Student: The target is a DUF1840 domain-containing protein from Comamonadaceae: MLYKFKSKVASDVIMLEPNGRQILALWGRTGEESLRKGILLAADMPVAISALEEAIAKEEAQRAQAALEAQEKGEDTTPTGVSLRQRATPLLDMARRSMAAGKDITWGV

The starting minibinder is: GLKMSKKGARKFLKKIFEKYGKGMGLSEKEKEKKIDNALKNYKAKDMDEEEAREEIVKLNDKIGIMLNSDPLDEAYEIFSAIAKSQ

This is the structural model for those sequences.
Amino acid sequence: MLYKFKSKVASDVIMLEPNGRQILALWGRTGEESLRKGILLAADMPVAISALEEAIAKEEAQRAQAALEAQEKGEDTTPTGVSLRQRATPLLDMARRSMAAGKDITWGV
Amino acid sequence: GLKMSKKGARKFLKKIFEKYGKGMGLSEKEKEKKIDNALKNYKAKDMDEEEAREEIVKLNDKIGIMLNSDPLDEAYEIFSAIAKSQ
Repeated sequence: MLYKFKSKVASDVIMLEPNGRQILALWGRTGEESLRKGILLAADMPVAISALEEAIAKEEAQRAQAALEAQEKGEDTTPTGVSLRQRATPLLDMARRSMAAGKDITWGV
Repeated sequence: GLKMSKKGARKFLKKIFEKYGKGMGLSEKEKEKKIDNALKNYKAKDMDEEEAREEIVKLNDKIGIMLNSDPLDEAYEIFSAIAKSQ
């Protein structure tokens, strides 16, 4: 299953279900109903944006520490997969545009 | 439905790197390693369009390339063309 986040003022953002669940958890959505479908109100965009930015900074700090430890052991430091910054950046753009326009973000089945 | 062989999936991911991977700063050897890792446990399966789109996102995620709606539509066209040519 793919999550699709929609706003009237931005292109859709698509991600795999585990990744979408991660984002929704940052926004306080953890129940199956709210994970399946929901709405982020325009008024809540500032808090949602801050949650994403904090999570991104936290993951980048964790990856930087892991890379340093791997380097000290002579291990492979090549990054793997898509980072949270890469994944969340389109959502940050959507949320900022939505906030400015007074529009909501939605997701659903 | 579509059925994508492992050889076809490799060809697909090479085209994805060519089209969307220019900013990654990867050598050809590094790209091949990422493709090898992404396909390590790959098995062909019959897929409808929705399932193929999910598979495309999964494969791209494994090689570090994120696709939004428009790039996913283009990637699906590439994927479908390769699968039909197999």

Tutor: Every structure and binding outcome here comes from prediction rather than measurement.

Student: What does N37→F + M66→I do in the binder?

Tutor: Computed binding goes up, making this the best design so far. In helix 2, N37 has no steady contact, whereas F37 packs against target T80. The branched loop residue I66 touches target V82, Q86 and R87, where methionine touches R87 and P90. Added nonpolar contact may help, but neither swap is isolated.

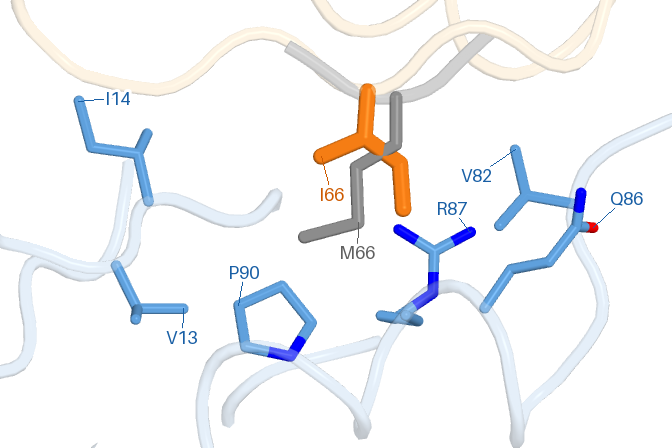
M66→I near target V82, Q86, R87 and P90, with the old side chain gray, the new one orange and target residues blue. Each close-up shows one of several predicted models, with close polar atoms joined by dashes; the discussion ignores those that don't recur across predictions.

Student: What about E54→Y, in helix 3?

Tutor: It is predicted to be deleterious and is dropped. E54 hydrogen-bonds to the backbone of target M1 and rests against M1 and L2. Losing that bond may matter in this setting, but the tyrosine candidate cannot be placed reliably.

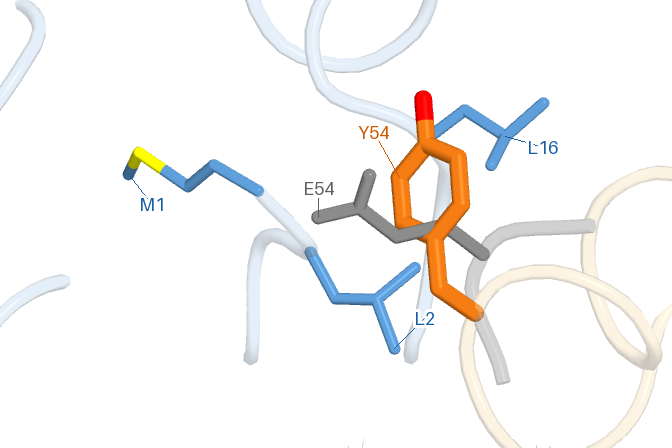
E54→Y beside target M1, L2 and L16.

Student: And K33→R + R53→K?

Tutor: This is expected to be a weaker binder, so neither stays. Both swaps preserve charge, but position 33 in helix 2 trades a salt bridge with target D76 for a hydrogen bond and packing with T78. Position 53 in helix 3 loses its faint touch on target L2. Either could be responsible.

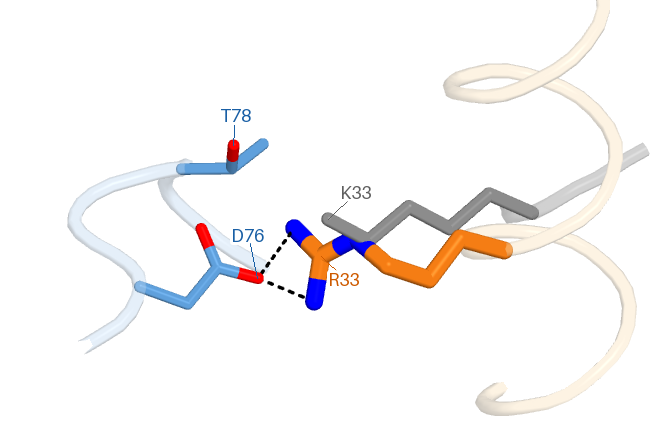
K33→R with target D76 and T78.

Student: How does R53→K + E54→Y + D70→K fare?

Tutor: Computed binding goes down, and all three are discarded. Y54 spreads over target M1, L2 and L16 but lacks the bond to the M1 backbone, and binder I66 loses target Q86. K53 only grazes target L2, like the arginine, while position 70 in helix 4 has no steady contact either way. Broader packing is evidently not enough here.

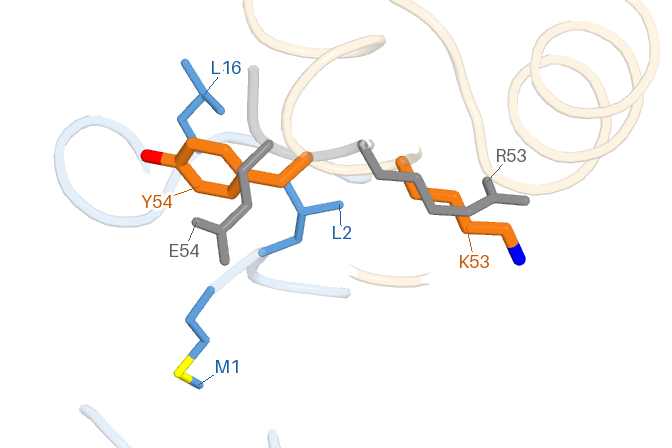
E54→Y and R53→K near target M1, L2 and L16.

Student: Suppose the candidate is K3→R + R53→K + E54→Y?

Tutor: That is computed to be strongly unfavorable and is set aside. Loop residue K3 has no steady target contact to begin with, while R53 and E54 both lie by target L2. The new complex is too uncertain to show what takes the place of those contacts.

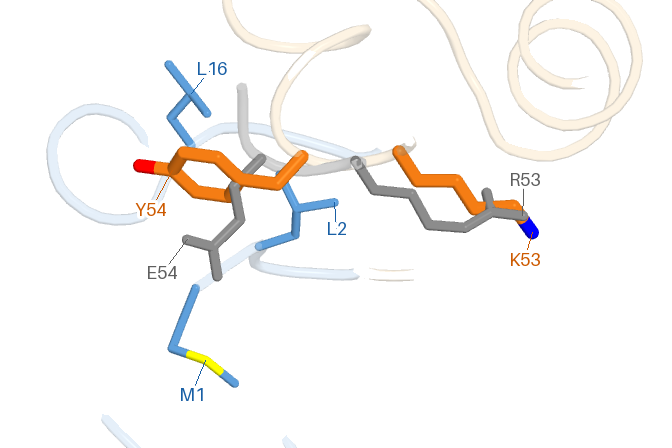
E54→Y and R53→K, shown with target M1, L2 and L16.

Student: What happens with K34→W?

Tutor: Computed binding drops sharply, so lysine stays. From helix 2, K34 hydrogen-bonds to the backbone of target P79. A rigid, bulky indole probably cannot reproduce the reach of that flexible amine, though no dependable arrangement emerges to confirm it.

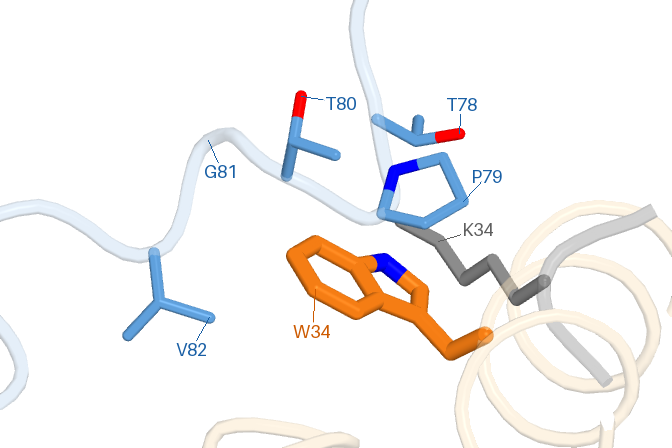
K34→W beside the target stretch from T78 to V82, including P79.

Student: And K3→R + E54→Y?

Tutor: The pair is predicted to be deleterious and is not kept. The binder's placement is again unclear. Arginine at position 3 apparently does not make up for replacing E54, with its bond to target M1.

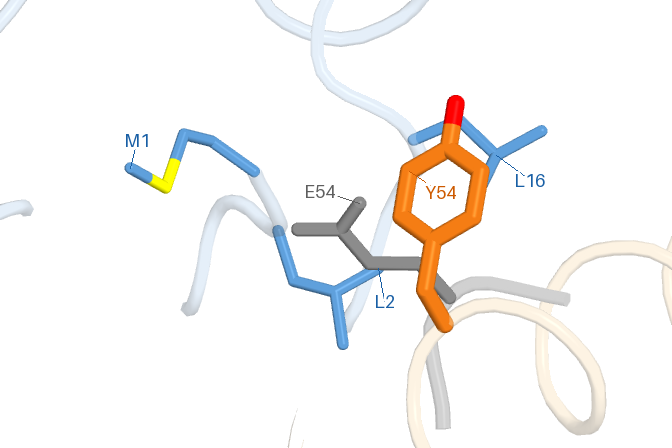
E54→Y near target M1, L2 and L16.

Student: What about K3→R + E54→Y + P71→K?

Tutor: This is expected to be a much stronger binder and becomes the best design so far. Y54 lays its ring against target L2 and L16, giving up M1. Along helix 3, V57 gains target I14, and D61 gains packing with L16 and a hydrogen bond to N19. Meanwhile, binder F37 leaves target T80, and I66 leaves V82 and Q86.

Only P71→K separates this from the previous candidate, so it makes the difference in this combination. Yet neither K71, in helix 4, nor R3 steadily touches the target. Replacing the rigid proline may let the binder settle differently, but that is an inference.

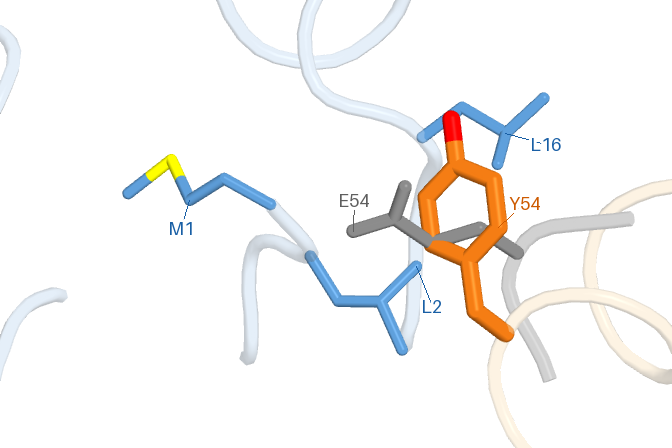
E54→Y with target M1, L2 and L16.

Student: How does N68→H + S69→R do?

Tutor: It is computed to be highly unfavorable, and both are rejected. Loop residue N68 nestles against target S11 and D12. S69, in helix 4, hydrogen-bonds to target K4 and D12, and its backbone also bonds to D12. Larger side chains may crowd this polar site, and arginine would bring positive charge near K4, but their positions are unresolved.

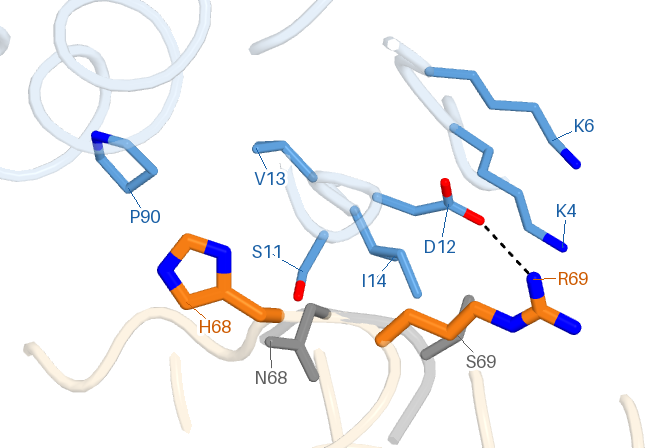
S69→R and N68→H near target K4, S11, D12 and I14.

Student: What does K33→R do alone?

Tutor: It is predicted to be neutral, so K33 remains. In the best design so far, this lysine has no steady contact. Arginine reaches target T78, but that touch seems to add little.

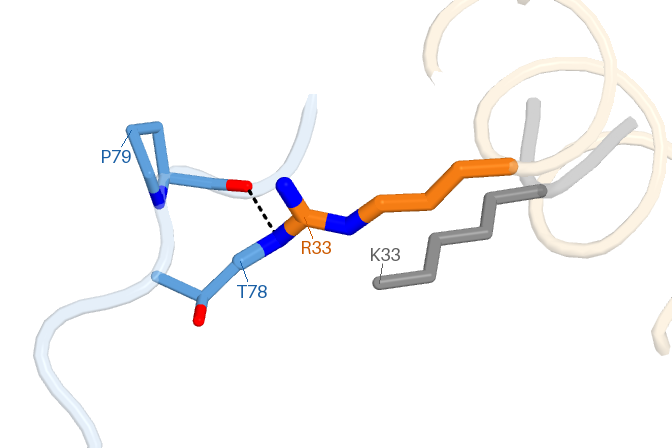
K33→R beside target T78 and P79.

Student: And D70→K alone?

Tutor: Computed binding goes up, and this is now the best design so far. Neither residue makes a steady target contact, so contacts do not explain the gain. Reversing the charge might alter longer-range electrostatics or the start of helix 4. The same swap appears in an earlier losing candidate, so its surroundings may matter.

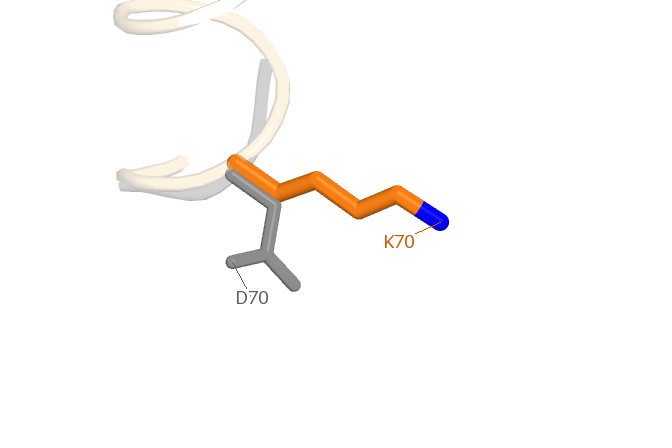
D70→K, with no target residue close enough to be drawn.

Student: What about V57→I + I66→E + S69→Y?

Tutor: The set is predicted to be severely deleterious and is dropped. V57 sits against target L2, I14 and L16, I66 against R87 and P90, and S69 bonds to K4 and D12. Glutamate sacrifices nonpolar surface, and tyrosine may be too large for the serine's site. With no trustworthy model of the complex, the blame cannot be divided.

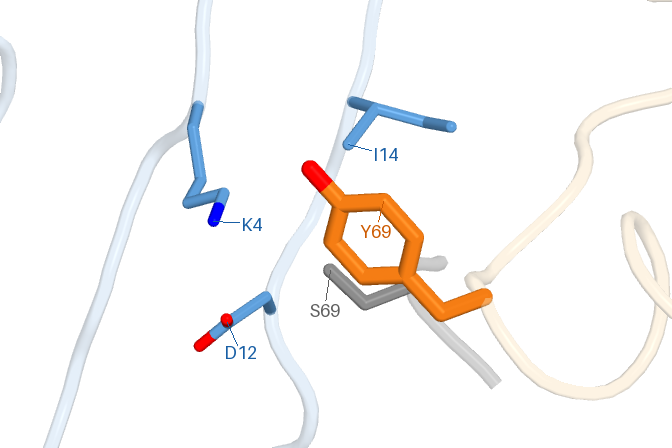
S69→Y near target K4, D12 and I14.

Student: How about K33→H + I66→V?

Tutor: Computed binding is about unchanged, and the best design so far stands. H33 loses the touch on target T78 that K33 makes in this design. V66 keeps both target R87 and P90, suggesting that a smaller branched side chain can do the same job.

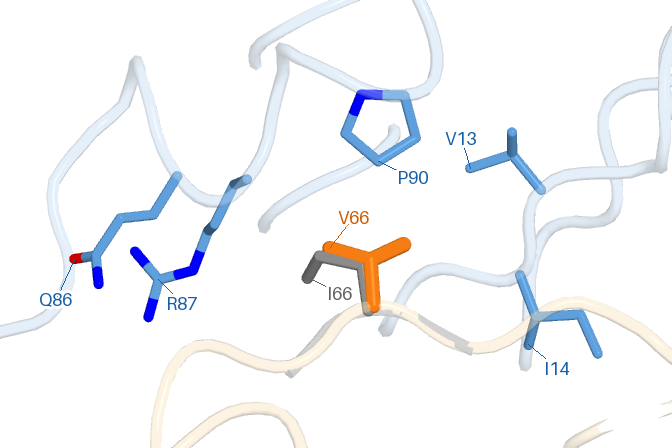
I66→V with target Q86, R87 and P90.

Student: And L2→K + V57→K + I66→F in the binder?

Tutor: This is expected to be a far weaker binder, so none is kept. Binder position 2, in a loop, has no steady contact either way. K57 still touches target L2, I14 and L16 and even bonds to the I14 backbone, but it puts charge on a hydrophobic patch. F66 shifts toward target V82 and Q86, keeping R87 but leaving P90.

Binder Y54 gains target M1 and S69 gains I14, but D61 loses L16, its bond to N19 and its salt bridge with R87. Those losses plausibly outweigh the additions.

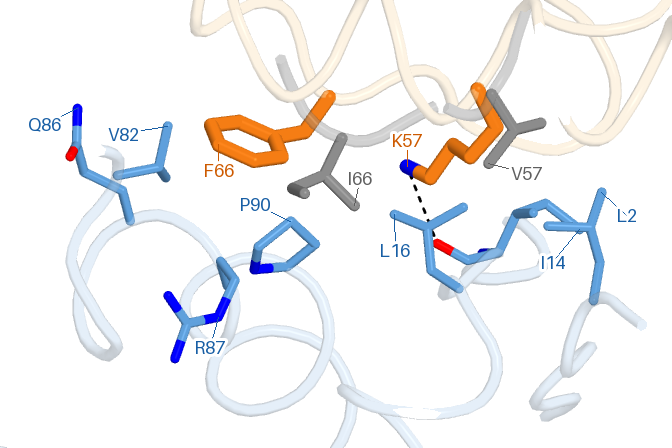
V57→K and I66→F near target L2, I14, L16, V82, Q86, R87 and P90.

Student: What does R3→K + Y54→E + N68→D do?

Tutor: Computed binding falls steeply, and the candidate is discarded. K3 has no steady contact, and E54 recovers the bond to target M1 but gives up L16. D68 only brushes target D12 and I14, perhaps repelled by D12's like charge. Binder V57 also loses target I14, D61 loses N19, and L67 loses its backbone hydrogen bond with I14. The two reversions and the new aspartate cannot be judged separately.

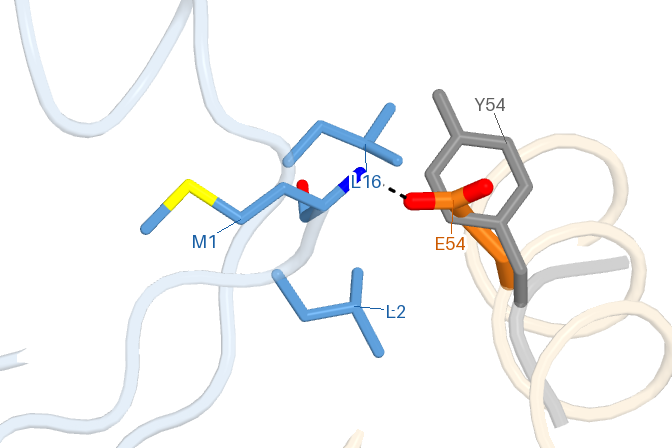
Y54→E beside target M1, L2 and L16.

Student: And V57→E + I66→F?

Tutor: The pair is computed to be very unfavorable and is not adopted. E57 brings charge to target L2 and L16 and loses I14, while F66 covers V82, Q86, R87 and P90. Binder Y54 gains target M1, and S69 draws closer to D12. However, binder L67 loses its backbone bond with I14, N68 leaves D12, and S69 loses K4. Charge at 57 or bulk at 66 may unseat this loop, but they always occur together.

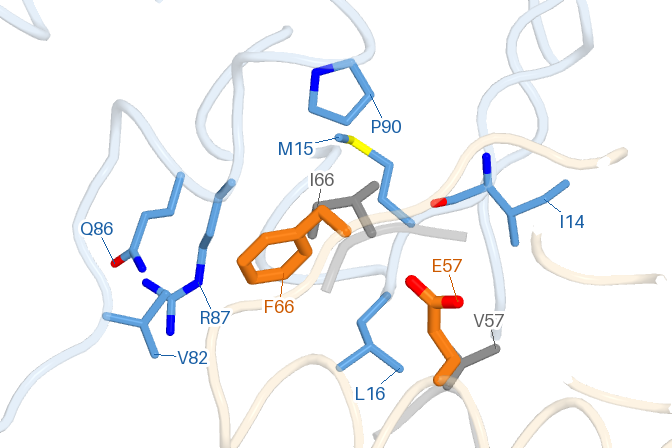
I66→F and V57→E near target I14, L16, V82, Q86, R87 and P90.

Student: Which design comes out best overall?

Tutor: The one carrying K3→R + N37→F + E54→Y + M66→I + D70→K + P71→K. It is expected to be a much stronger binder than the start, and its interface is modelled with confidence.

Its sequence is: GLRMSKKGARKFLKKIFEKYGKGMGLSEKEKEKKIDFALKNYKAKDMDEEEARYEIVKLNDKIGIILNSKKLDEAYEIFSAIAKSQ

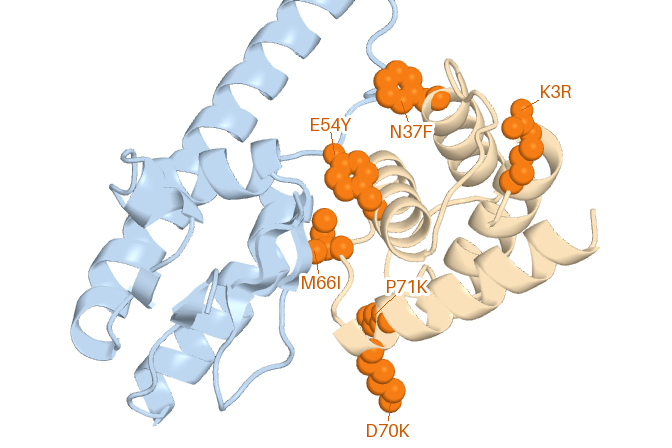
The whole final complex, with the target pale blue, the binder pale orange and side chains that differ from the start as orange spheres.

Student: What does this target want from a binder?

Tutor: The predictions favor nonpolar cover for the target's strand residues L2, I14 and L16, supplied by binder V57, L72 and Y54, though tyrosine appears in winners only alongside K71. They favor an aspartate at binder position 61 to meet target N19 and R87, and a modest branched residue, isoleucine or valine, at 66 against R87 and P90.

They also favor keeping binder L67's backbone bond with target I14, and small, uncharged polar residues at 68 and 69 for target K4, S11 and D12. Lysines at binder positions 70 and 71 help without steady contact, while position 33 seems tolerant.

Avoid tryptophan at 34 and, with less certainty because these swaps come in groups, charge at 57, phenylalanine or glutamate at 66, aspartate at 68, and bulk at 68 or 69.